Target: Bet v I/Major latex protein domain-containing protein, from Mesangiospermae.

Target sequence (possibly a single domain): MASNGKIEADLEVKSSTNKIWDIILDSATMFPKIFTEQYKSIEVLEGDGKSVGSIKLIKYQEGVPNVTFSKEKVETVDETNKSLTYSVIEGELLNYYKNFKVNVIVSAKGDGSLVKLSCEFEKASEEIPDPSNIKDFAVKSFQDLDAYILTKA

Starting minibinder sequence: SEEEEEEVEEMIDELERLIEELARRGGRAAARRFRERVREIRNNPDLSPSQKAFRLFFLQLRVMLYLSQ

Predicted starting complex, target first:
């Protein structure tokens, strides 16, 4: 039996909204550079990788177990409000979580930014755990992204 | 950080519980391979706690798939 779920997280970071947003939009180039132990490559298969309808092929590093690739489709982009939604349309992750969608919103907070993340999914069976570890990993990933920006300044 | 390292150890504890259940259900060869993968990730000096957590998460999904038959 399938069940629907949602996980939300937010974090405050030091970098400006524009700098964080630019890296998110340019993730095909930037994520393999920032998250080198996670991503082997990210290739744009369709579109420009940034606009609605773009499809990206993520290839995971060889040491990552269980998954070899994912295809992500950009579902929505609101550049004014710095909000983006993507869905996973192919890959081993779909054996566990169907209709997997992620939304990211970046907004100003003090001298830095607030990153809000949400993930919606349908578990393939009741036995599959909620992906709470993905929440913690996503939070840490944006902390690392922020650190990357700060060291390159 | 200490907090991130604690999270990794909590993930390993849960994962080892699942692997032991797999061994109990007759999947002993797979359980041995999974334990080896856990040790490889845990002891990898080139991985940060968050990189370990990422890999442990996907390893856990694979163990759960085996348990679901």

All structures and effects on binding described here were predicted by computation, and none was measured in a laboratory.

## Variant 1: M11L, E21R

M11L and E21R, both in the binder's helix 1, were predicted to be tolerated, with no clear gain or loss. M11 had rested against target N133, which the shorter leucine only grazed, while position 21 had no lasting target contact with either charge. A few helix 3 contacts also dropped away without evident cost. The starting sequence remained the working design.

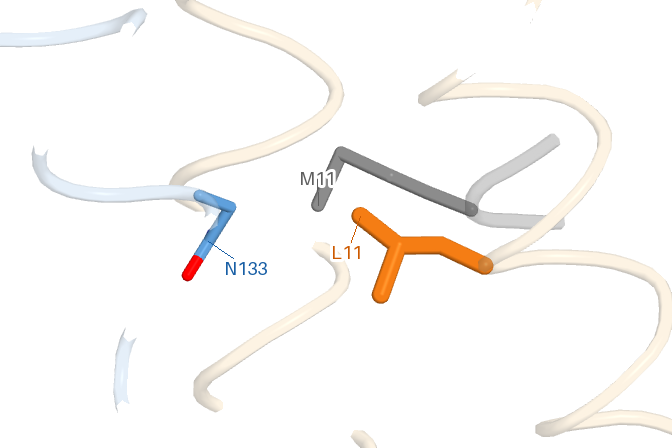
M11L beside target N133, with the old side chain in gray, the new one in orange and the target in blue. These views use one predicted model apiece and draw its polar contacts as dashes; the text counts only contacts that most of the models share.

## Variant 2: F57L, L61K

The helix 3 pair F57L and L61K came out far behind in the prediction. Binder F57 had lain against target Y97, P131, N133 and I134, and L61 against Y96 and Y97. The variant could not be placed reliably, so its contacts were unknown. Removing a ring and bringing a charge onto this largely nonpolar patch were both plausible causes. Neither mutation was kept.

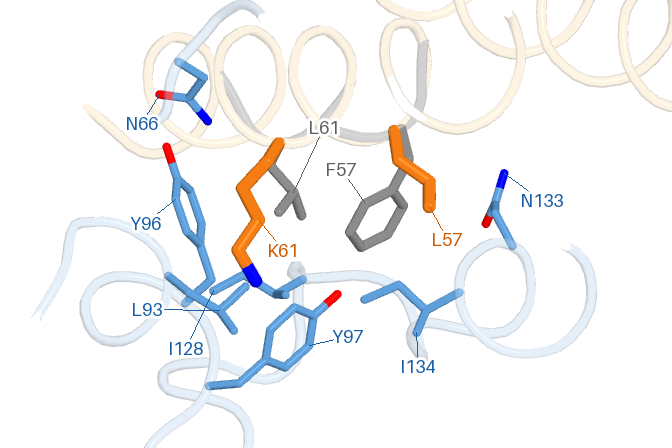
F57L and L61K laid onto the earlier design's pose, near target Y96, Y97, N133 and I134.

## Variant 3: E4R, L61I

E4R in helix 1 with L61I in helix 3 gave a large predicted loss, and the working design stood. No dependable binding arrangement emerged. Binder E4 had formed a salt bridge with target K140, whose positive charge would be expected to repel arginine. Isoleucine kept position 61 nonpolar, but it branches next to the backbone and may have fitted target Y96 and Y97 less well.

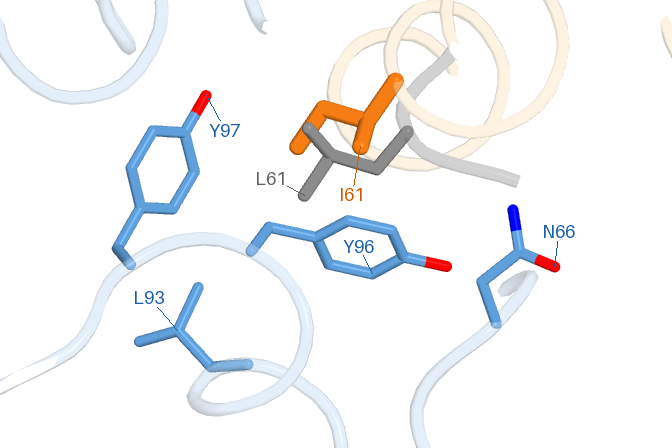
L61I with target N66, L93, Y96 and Y97.

## Variant 4: S50W, R55S

S50W and R55S, early in helix 3, came out far ahead in the prediction. Binder S50 had touched target K140, whereas tryptophan lay against Q38. Binder R55 had made a salt bridge with target E37 and hydrogen bonds to the backbone of E37 and G63. Serine gave these up and hydrogen-bonded to target N66 and the backbone of P65.

The binder also shifted: its loop residue L47 moved from target E37 to V64 and P65, and its S48 gained a hydrogen bond to E37. The small serine may have let the helix settle against the target loop while tryptophan added surface, though their shares could not be separated. Both mutations entered the working design.

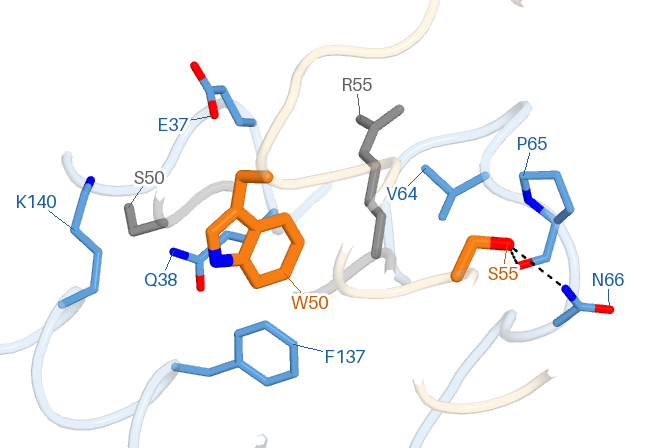
S50W and R55S among target E37, Q38, P65, N66 and K140.

## Variant 5: L61I, R62K

Combining L61I and R62K in helix 3 was predicted to be severely damaging. Binder L61 had been nestled against target Y96, Y97 and P129, with R62 also on Y96, but the variant found no trustworthy placement. Because L61I had now accompanied this result with different partners, suspicion fell on isoleucine's shape, although it was not tested alone. The pair was dropped.

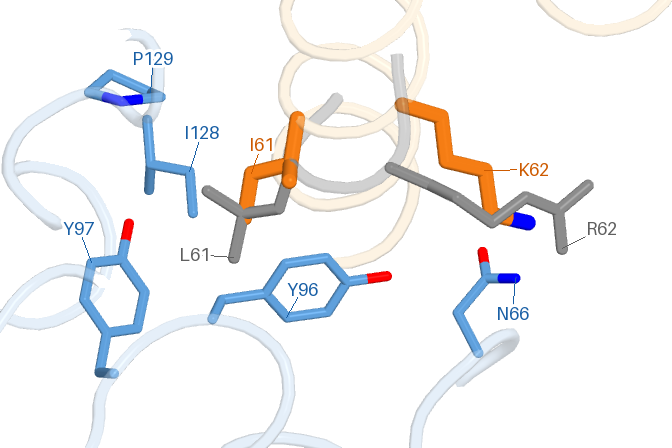
L61I and R62K near target N66, Y96, Y97 and P129.

## Variant 6: E7R, W50E

E7R in helix 1 and W50E in helix 3 produced a predicted loss and were not retained. Binder E7 had lacked a stable contact, and arginine only brushed target D136. Glutamate at position 50 traded the ring's contact with target Q38 for a salt bridge to K140, but also sat near the acidic E37 and D144. Repulsion and lost packing probably outweighed the new charge pair.

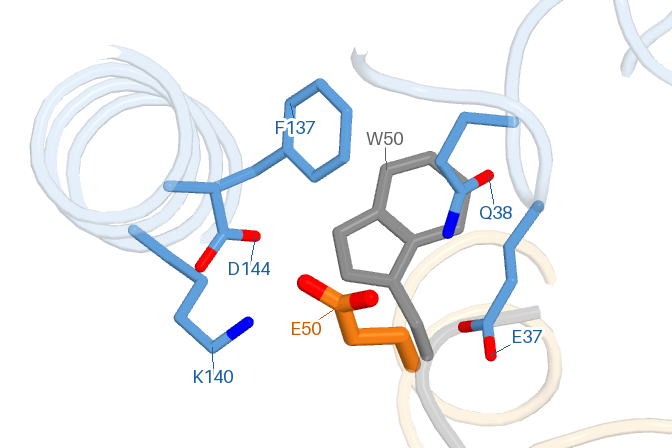
W50E with target E37, Q38, K140 and D144.

## Variant 7: F54W, S55T

With F54W and S55T in helix 3, the binder fell far behind in the prediction. Like F54, tryptophan met target Y60 and F137, but it exchanged V67 for V64 and I134. Threonine still touched target P65 but lacked serine's hydrogen bonds to P65 and N66, and binder L47 slid from V64 and P65 to G63. Extra bulk at either position may have disturbed the fit along this target loop. F54 and S55 stayed.

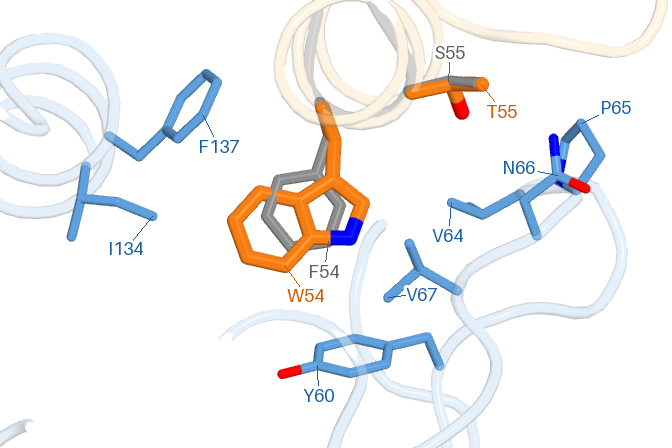
F54W and S55T against target Y60, P65, N66, V67 and F137.

## Variant 8: F57V, R62F

The helix 3 mutations F57V and R62F brought a large predicted loss. Valine kept target N133 and F137 but no longer reached P131 and I134, suggesting that it left the site underfilled. Phenylalanine at position 62 made only glancing contact with target Y96, where arginine had lain, so the added ring offered little in return. The working design was unchanged.

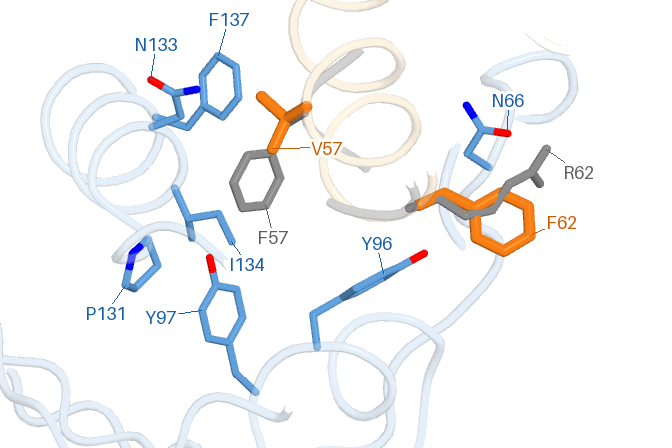
F57V and R62F with target Y96, P131, N133, I134 and F137.

## Variant 9: S48K, L65H

S48K, in the loop before helix 3, and L65H, late in that helix, were together predicted to be strongly damaging. The modelled complex was too uncertain to interpret. Binder S48 had hydrogen-bonded to target E37, and L65 had covered Y96 and I128. Lysine may have been too long to replace serine despite its complementary charge, or histidine too polar for its patch. Both were discarded.

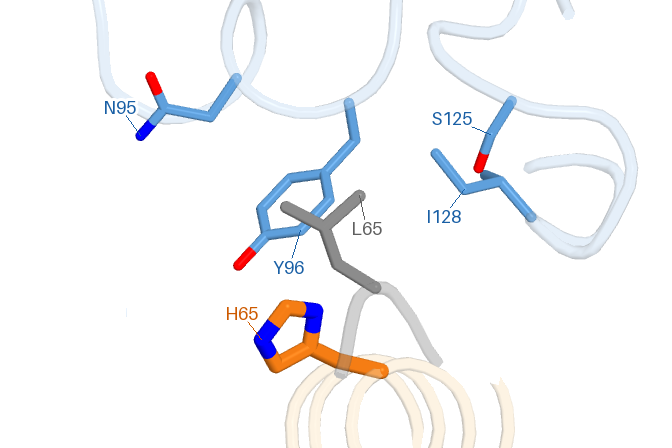
L65H near target N95, Y96, S125 and I128.

## Variant 10: W50F, L67A

W50F and L67A, at opposite ends of helix 3, were predicted to be advantageous and were carried forward. Where tryptophan had engaged target Q38, phenylalanine reached E37, Q38, F137 and K140. Binder Q51 also gained contact with target E37, and F54 with Q38. Position 67 merely skimmed target E127 before and after, so a better-seated ring at 50 seemed the likelier explanation, though it was not isolated.

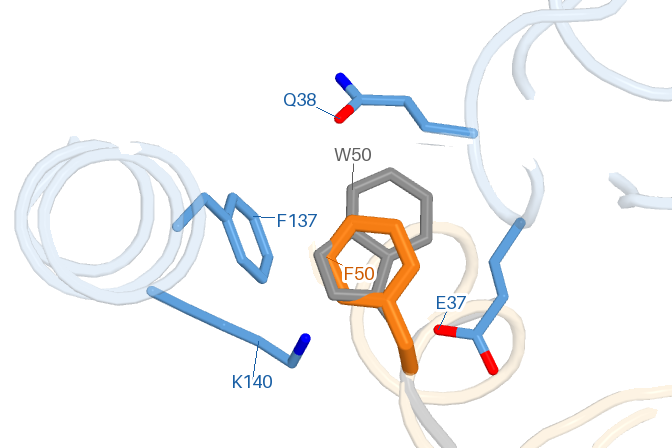
W50F among target E37, Q38, F137 and K140.

## Variant 11: R62K, L65F

R62K with L65F, late in helix 3, yielded a predicted gain. Lysine preserved the hydrogen bond that arginine was by then making to target N66, while giving up Y96. Phenylalanine met the same target residues as leucine, Y96 and I128, and its broader face may have covered them more fully. Both joined the working design. The acceptance of lysine here strengthened the suspicion against L61I in variant 5.

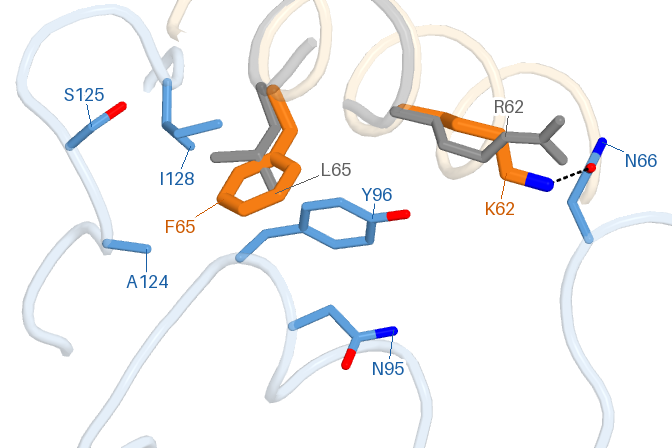
R62K and L65F with target N66, Y96 and I128.

## Variant 12: A53Y, L61F

Introducing A53Y and L61F into helix 3 put the design far behind in the prediction. Alanine had scarcely reached target F137, while tyrosine leaned on F137 and K140. Phenylalanine at 61 kept target Y96 and Y97, lost P129 and added L93, P131, N133 and I134. Helix 1 contacts around target K140 also rearranged. The broader contacts did not explain the loss, although crowding was possible. Neither mutation was adopted.

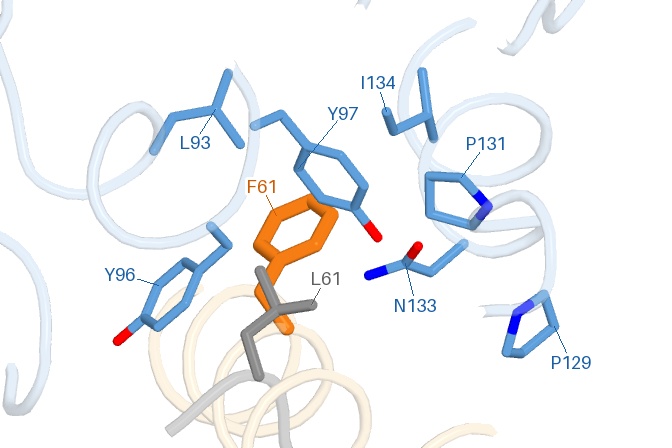
L61F among target L93, Y96, Y97, P129, P131 and I134.

## Variant 13: F58M, K62Y

F58M and K62Y in helix 3 were predicted to be highly damaging and were set aside. Binder F58 had spanned target N66, V67, E92 and L93, of which methionine retained only V67. Tyrosine lost lysine's hydrogen bond to target N66 and hardly met Y96. Farther away, binder E4 lost its salt bridge to target K140. Thinner packing and the missing polar links could each have contributed.

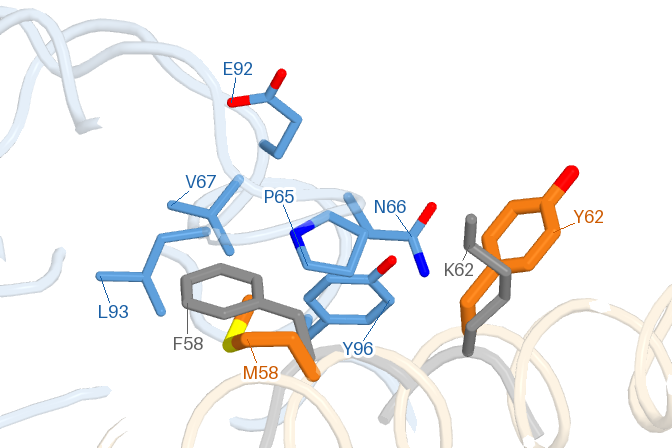
F58M and K62Y near target N66, V67, E92, L93 and Y96.

## Variant 14: M11R, A67R

For M11R in helix 1 and A67R at the end of helix 3, the predicted loss was large. R11 kept methionine's contact with target N133 and added a hydrogen bond to it, plus a salt bridge to D136. R67 lost alanine's faint contact with target E127, and binder E7 no longer rested on D136. These changes gave no clear reason for so large a loss. M11 and A67 were retained.

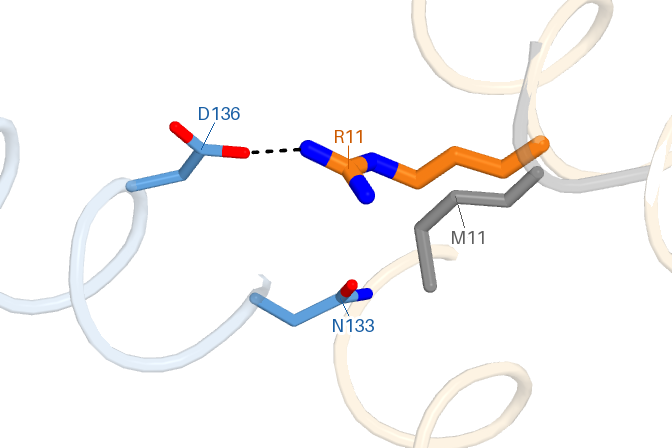
M11R beside target N133 and D136.

## Variant 15: F57Y, F65L

F57Y and the reversion F65L, both in helix 3, came out behind in the prediction. Tyrosine hydrogen-bonded to target Y97 and kept N133, I134 and F137, but lost P131. Leucine still met target Y96 and I128. The new bond may not have repaid the cost of burying a hydroxyl, or the reversion may have undone part of the earlier gain. The working design kept both phenylalanines.

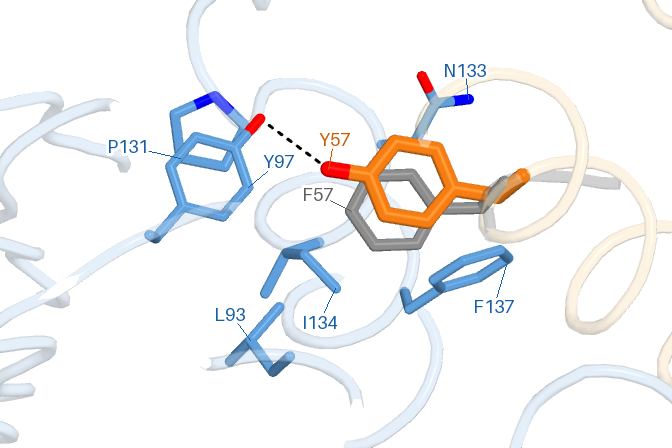
F57Y with target Y97, P131, N133, I134 and F137.

## Variant 16: Q51R, F57L

Q51R and F57L in helix 3 led to a steep predicted loss and were rejected. The binder's position on the target became uncertain. Its Q51 had hydrogen-bonded to the backbone of target E37 and touched V64, a fit that the longer arginine might not reproduce. Leucine removed the ring lying against target P131, N133, I134 and F137, and the result matched the other variants that shrank position 57.

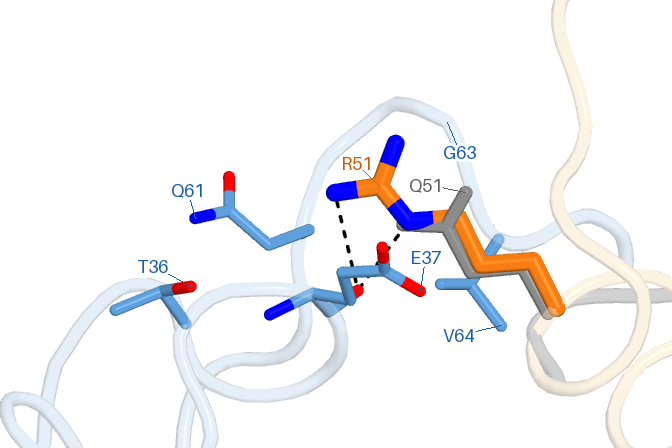
Q51R near target E37, Q61, G63 and V64.

## Variant 17: S48T, F54G

The loop mutation S48T with F54G in helix 3 was predicted to be very damaging. No credible docking remained. Glycine removed the ring that had contacted target Q38, Y60, V67 and F137, and it also tends to destabilize helices. That seemed the likelier cause, although threonine could have disturbed the hydrogen bond from binder S48 to target E37. Neither mutation was kept.

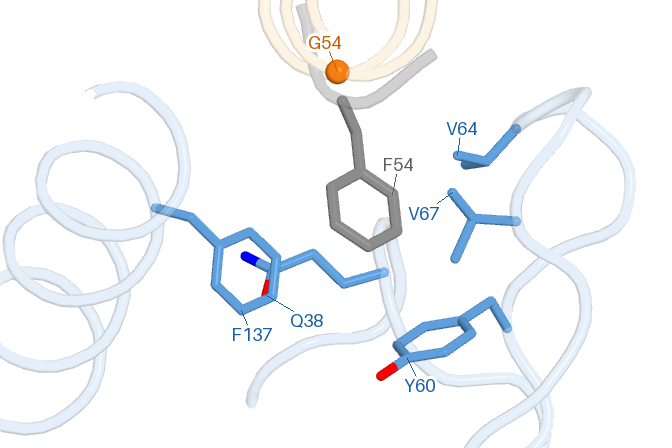
F54G with target Q38, Y60, V64, V67 and F137.

## Final design

The best design was variant 11, which carried S50F, R55S, R62K, L65F and L67A relative to the start. It came out far ahead of the starting design in the prediction, with a confidently modelled interface.

Final sequence: SEEEEEEVEEMIDELERLIEELARRGGRAAARRFRERVREIRNNPDLSPFQKAFSLFFLQLKVMFYASQ

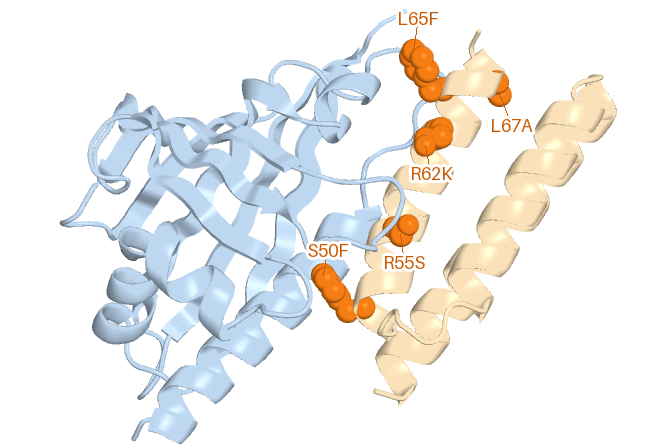
The whole final complex, with the target in pale blue, the binder in pale orange and the side chains that differ from the start as orange spheres.

## What the predictions favored

The predictions favored a mostly aromatic face on binder helix 3. F50 and F54 lay around target Q38 and F137, F57 against P131, N133 and I134, and F58 across N66, V67, E92 and L93. L61 and F65 continued this face over target Y96 and its neighbors. Fit appeared to matter more than size: designs did best with phenylalanine at 50 and 54, and every variant that replaced F54, F57, F58 or L61 fell behind. Since mutations came in pairs, these single-position preferences remained inferences.

Along the edge, the favored side chains were polar. Binder S48 and Q51 hydrogen-bonded to target E37, a small serine at 55 to P65 and N66, and lysine or arginine at 62 to N66. The acidic binder residue E4 paired with target K140.

The predictions argued against an acid at binder position 50, extra bulk at 53 to 55, loss of the rings at 54, 57 or 58, isoleucine, lysine or phenylalanine at 61, an aromatic at 62 and histidine at 65. Added salt bridges or broader contacts were not in themselves enough for a predicted gain.